# Editing a minibinder against an MmcQ/YjbR family protein

This site asks a binder to cover nonpolar side chains on a stretch of β-strands while satisfying the arginines, acidic residues and exposed backbone around them. The target is an MmcQ/YjbR family DNA-binding protein from a Verrucomicrobiota bacterium, possibly a single domain of it.

Target sequence: MTTEALVEALRMRRPFKVTTADGRTFEVPHPEFAALTRSGRLLYVMLENDRTEALDVLLITGLEQEAPLPL

Starting minibinder, 86 residues: SSPPERAAERDIARILRKNGGSLRALRRPMKRVARKYPGVVTPDVTERAVTRVIKSPEEAEMYTAILTNQANLAEDELAEELAAAQ

Computed backbone of the complex, before any changes:
Amino acid sequence: MTTEALVEALRMRRPFKVTTADGRTFEVPHPEFAALTRSGRLLYVMLENDRTEALDVLLITGLEQEAPLPL
Amino acid sequence: SSPPERAAERDIARILRKNGGSLRALRRPMKRVARKYPGVVTPDVTERAVTRVIKSPEEAEMYTAILTNQANLAEDELAEELAAAQ
Repeated sequence: MTTEALVEALRMRRPFKVTTADGRTFEVPHPEFAALTRSGRLLYVMLENDRTEALDVLLITGLEQEAPLPL
Repeated sequence: SSPPERAAERDIARILRKNGGSLRALRRPMKRVARKYPGVVTPDVTERAVTRVIKSPEEAEMYTAILTNQANLAEDELAEELAAAQ
């Protein structure tokens, strides 16, 4: 996954979902619950109970973010 | 560093000392700091504050990333609020 795509998702105030190469899926209900390191190598995702996952950006294979419905 | 940057750095360090150990507890105080010092809470300011308090390099990298993202989101929200008020 490119760091640019992740940076854009983190700046939008909408939920997004990432999928890793091993098939795991991480739903991020708001971008404030995830963060990219300054190096761009790791994406931290905050889980329940103050736990975090550190995801290798090179192993992120999918990024889903719903477009807003037209009004 | 400028006086506002030093003030923001001190405030962030205080928040970490008071609430360290709970990432969720940092969210609202960090947004308040970012709004108090608009345009000042950069990744460099945040990293300096984090490294004053958190000595593990791996933990410091994580907290810097998380707090920087929270500050960026808070600044974006503030900019939208100001634009809407015009």

All structures and effects on binding here are computed predictions, not measurements. Each mutant is compared with the baseline, the best design up to that point.

## E47->I

This edit is predicted to weaken binding. In helix 3 of the binder, E47 forms a salt bridge with the target's loop residue R38, whereas isoleucine only rests against it. Binder P43 also loses touch with R38, and binder R24 loses its backbone hydrogen bond to target D50. Nonpolar contact seems a poor substitute for this charge pair.

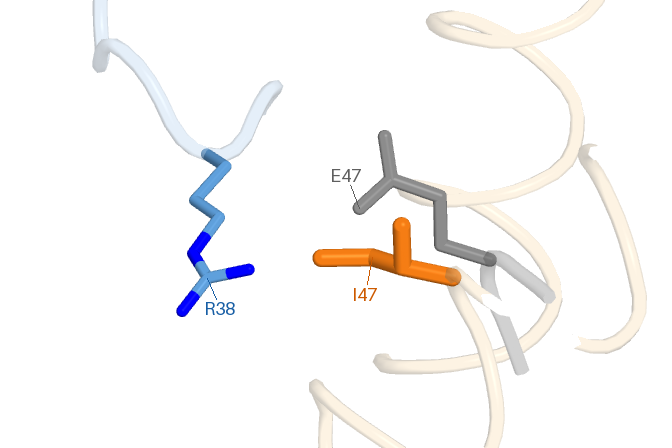
E47->I beside target R38, with the old side chain gray, the new one orange and target residues blue. In every panel, a dashed line is a polar contact in that particular model; the text counts only contacts that most of the models share.

## E80->A

Predicted affinity is essentially unchanged. Binder E80, in helix 4, pairs with target R13, while alanine makes no lasting contact. This salt bridge appears dispensable, perhaps because water competes for both charges.

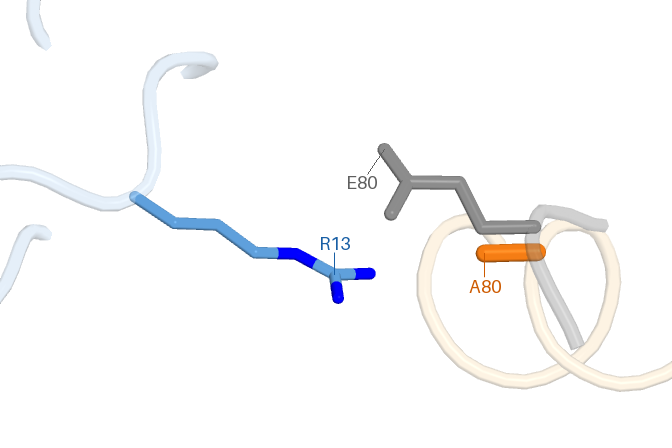
E80->A beside target R13.

## R24->L

The swap is predicted to be harmless. In binder helix 2, R24 lies against target F33 and hydrogen-bonds to the backbone of target L47. Leucine gives up that bond but keeps F33 and adds target M46, which may compensate. The bond from the binder's backbone to target D50 survives.

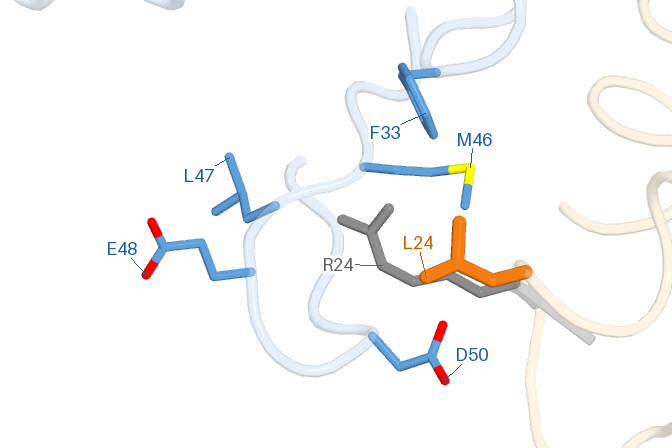
R24->L with target F33, M46, L47, E48 and D50.

## P43->Y

Tyrosine here is predicted to be very harmful. The compact P43 in binder helix 3 sits against target R38, and the mutant has no reliable bound arrangement. The ring may be too large, or the helix may depend on proline's rigidity.

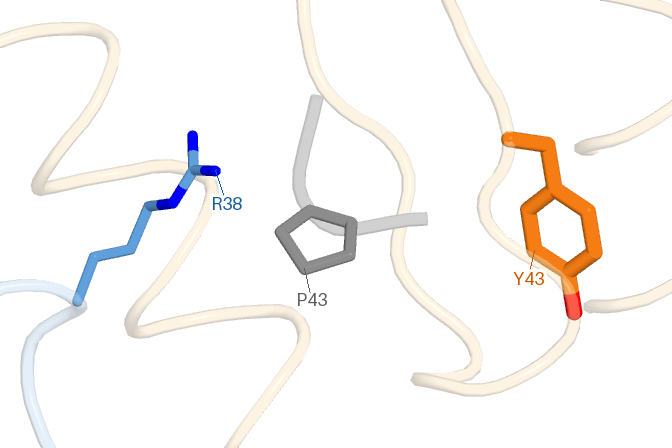
P43->Y laid onto the earlier design's pose, beside target R38.

## M62->R

Predicted binding holds about level. M62 in binder helix 4 covers the target's strand residues Y44 and T52. Arginine still lies along Y44 and now hydrogen-bonds to T52, so a long chain with a polar tip apparently serves as well.

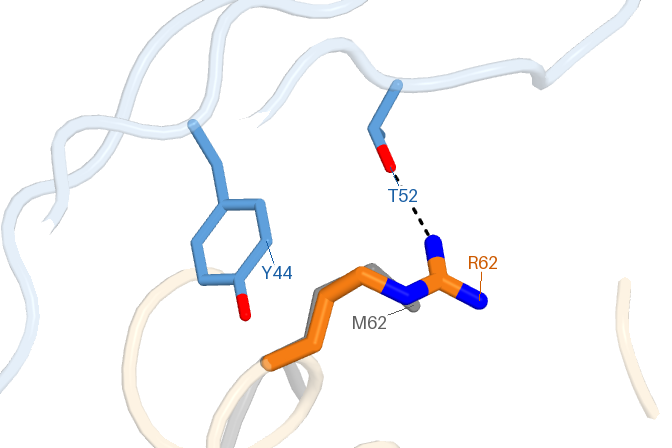
M62->R with target Y44 and T52.

## A65->L

Predicted affinity is far lower. A65 in binder helix 4 nestles against target T37, and with leucine the complex can no longer be modelled confidently. The helix probably runs too close to the target here to admit a larger side chain.

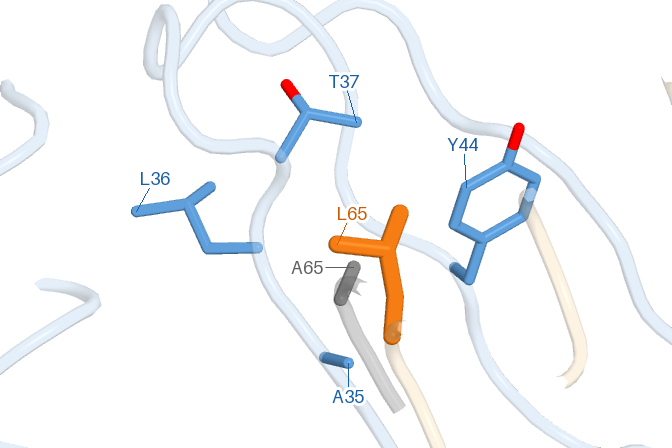
A65->L with target A35, L36, T37 and Y44.

## E58->M

This edit is predicted to be neutral. E58 in binder helix 4 only grazes target Y44, and methionine does the same, so its nonpolar chain finds little to cover.

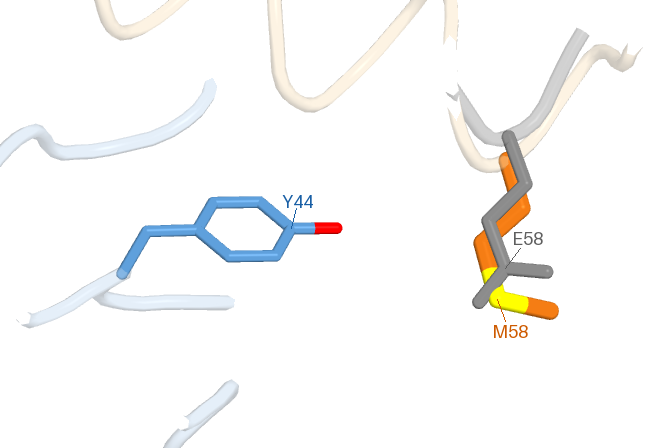
E58->M near target Y44.

## N69->Q

The edit is predicted to strengthen binding. N69 in binder helix 4 hydrogen-bonds to the backbone of target P31 and A34 and rests on target A35. Glutamine, one methylene longer, keeps P31 and A35 but trades the A34 bond for one to the backbone of target L10, against which it also packs. The extra reach plausibly helps by tying the target's helix and loop to the binder. This mutant becomes the baseline.

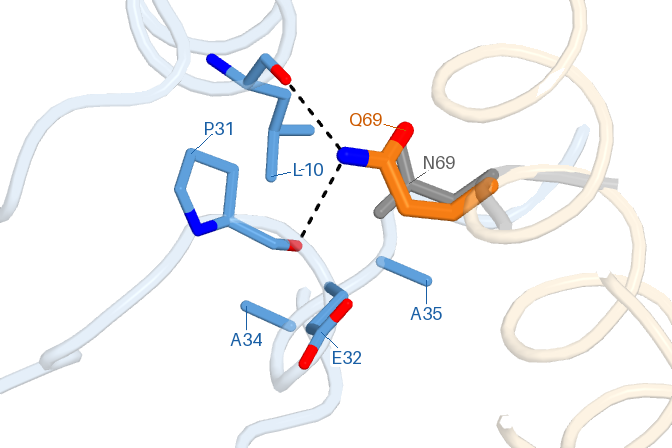
N69->Q with target L10, P31, E32, A34 and A35.

## P43->F

Phenylalanine is predicted to weaken binding severely. The contact between binder P43 and target R38 again gives way to an uncertain complex. Since both aromatics behave alike, bulk or the loss of proline is a likelier cause than tyrosine's hydroxyl.

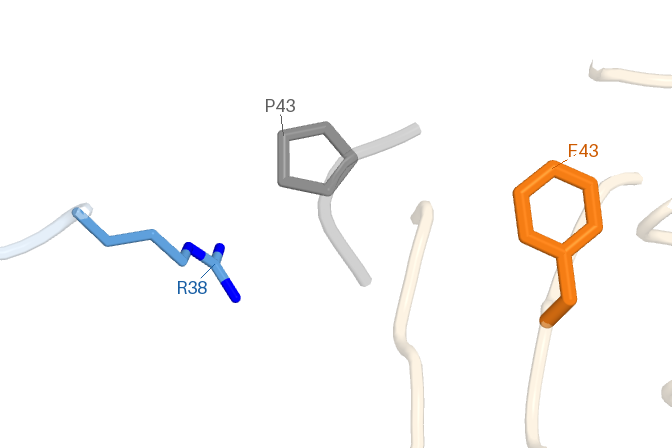
P43->F laid onto the earlier design's pose, beside target R38.

## Q69->F

Predicted affinity falls sharply. Binder Q69 bonds to the backbone of target L10 and P31, whereas the mutant cannot be placed with confidence. Phenylalanine has no group to make those bonds, and its ring may also crowd the site.

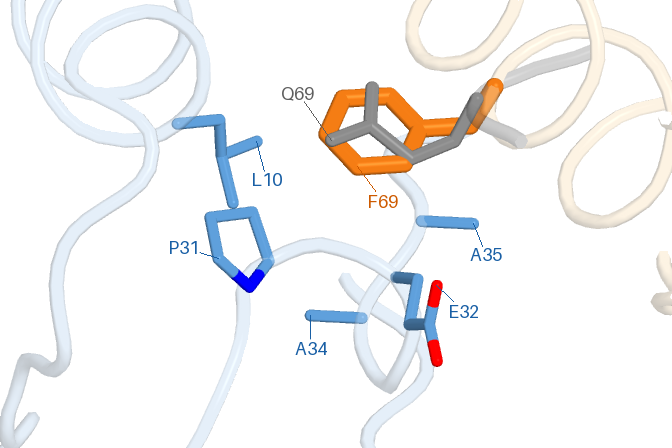
Q69->F with target L10, P31, E32, A34 and A35.

## A65->G

Glycine is predicted to be harmful. Without its methyl group, binder position 65 loses target T37 and only brushes target A35 and L36. A new contact between binder T64 and target R38 does not make up the difference. Alanine seems to fill a gap too tight for leucine, and it also favors a helix more than glycine does.

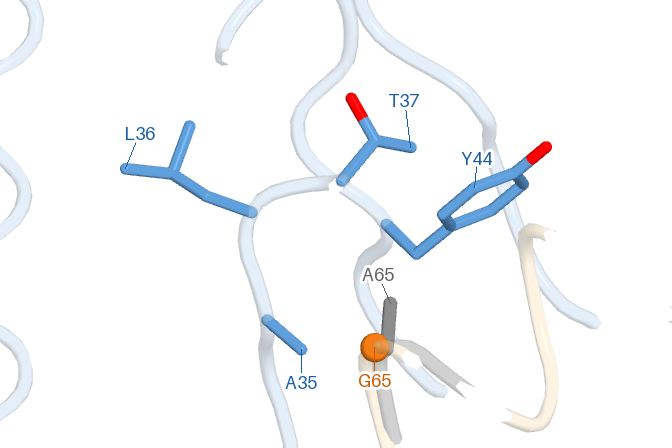
A65->G with target A35, L36, T37 and Y44.

## D44->N

Little changes in predicted affinity. The salt bridge from D44 in binder helix 3 to target R38 becomes a hydrogen bond. A neutral partner may suffice because binder E47 still supplies a negative charge.

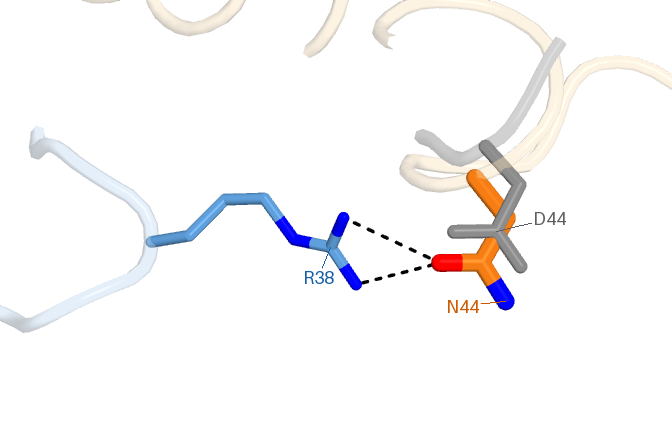
D44->N beside target R38.

## E58->D

Shortening this side chain is predicted to be harmless. Binder position 58 remains only marginally in contact with target Y44, consistent with its tolerance of methionine.

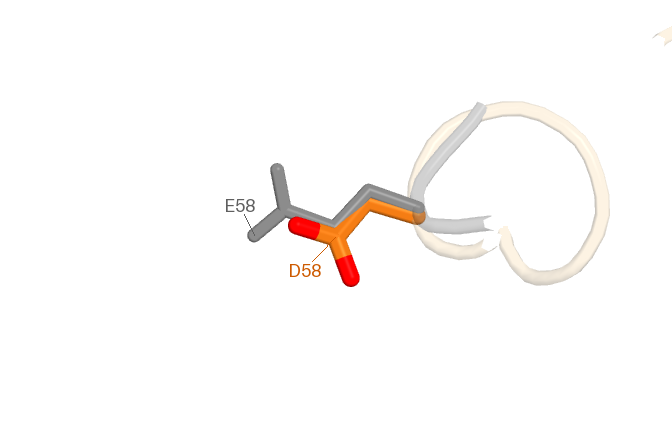
E58->D, with no target residue close enough to be drawn.

## Q69->L

This edit is predicted to be strongly harmful. Leucine at binder position 69 lies against target E32 and A35, but loses the backbone bonds to target L10 and P31 and the packing on L10. Target R13 also switches partners, from binder E80 to D76. Leucine is close to glutamine in size, so the missing amide is the likely cause, which fits the phenylalanine result too.

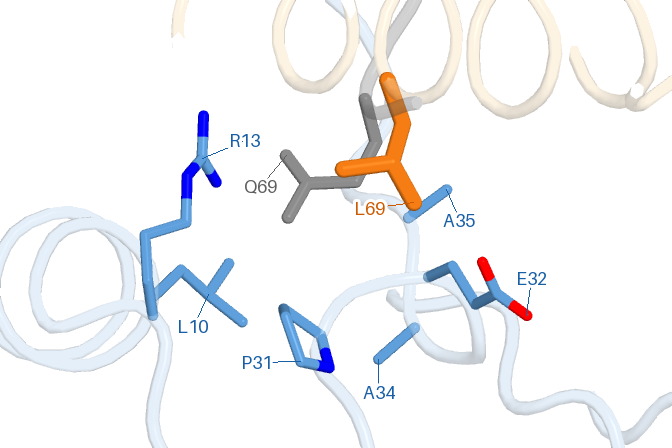
Q69->L with target L10, R13, P31, E32, A34 and A35.

## Q70->W

Predicted affinity is higher. Q70 in binder helix 4 scarcely reaches target E32. Tryptophan packs against both E32 and target M46 and hydrogen-bonds to the E32 backbone. Nearby, binder L23 gains a backbone bond to target D50, and binder R24 settles against the same residue. The indole probably suits this spot because it combines a broad nonpolar face with an NH donor. The edit joins N69->Q in the baseline.

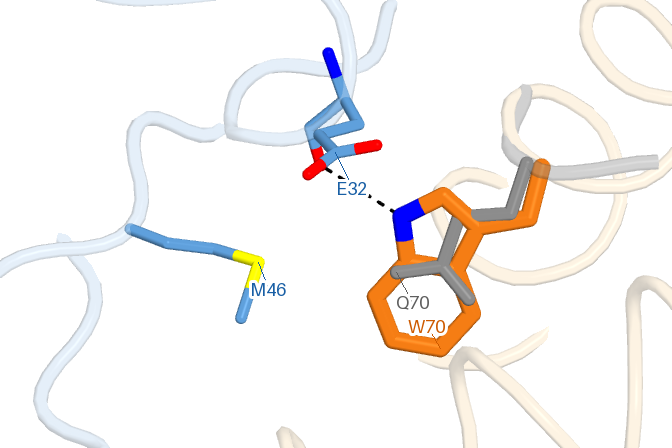
Q70->W with target E32 and M46.

## K31->S

The edit is predicted to have little effect. K31 in binder helix 2 only skims target E32, and serine makes no persistent contact. Binder L23 and R24 lose their backbone bonds to target D50, and R24 its packing there. The contacts do not explain why this costs so little.

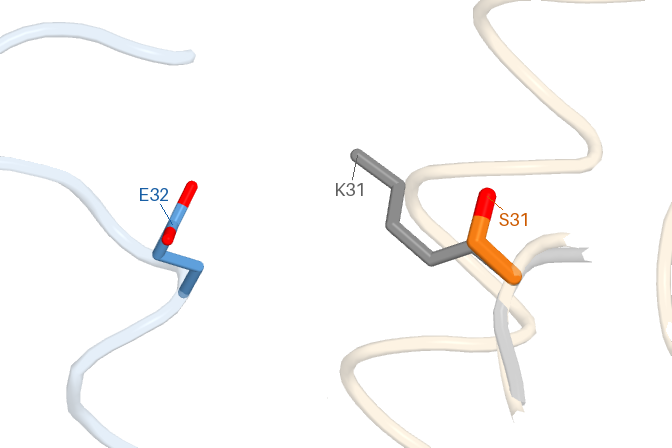
K31->S near target E32.

## The resulting design

The best design is N69->Q + Q70->W. Its predicted binding is far stronger than that of the starting minibinder, and its interface is modelled with confidence.

Final sequence: SSPPERAAERDIARILRKNGGSLRALRRPMKRVARKYPGVVTPDVTERAVTRVIKSPEEAEMYTAILTQWANLAEDELAEELAAAQ

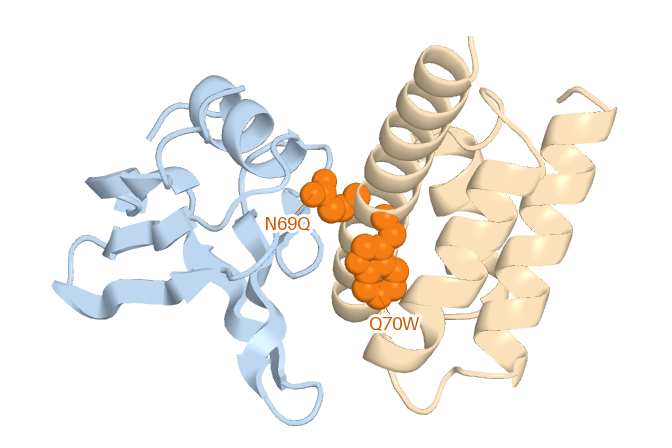
The whole final complex, with the target pale blue, the binder pale orange and the side chains that differ from the start as orange spheres.

## What the target wants

The predictions favor an interface centered on binder helix 4. Position 69 does best with glutamine, whose amide reaches the backbone of target L10 and P31. Position 70 benefits from tryptophan, which covers target E32 and M46 while donating a hydrogen bond. Position 65 prefers alanine against target T37. Binder I66, never edited, adds packing on target A35 and M46.

Around target R38, the predictions favor proline at binder position 43 and glutamate at 47, while 44 accepts an acid or an amide. Binder positions 24 and 62 take either arginine or a suitable nonpolar chain, and 31, 58 and 80 tolerate the edits tried.

The edits predicted to do most harm are aromatics at binder position 43, added bulk at 65 and nonpolar replacements at 69. Glycine at 65 and isoleucine at 47 are also best avoided.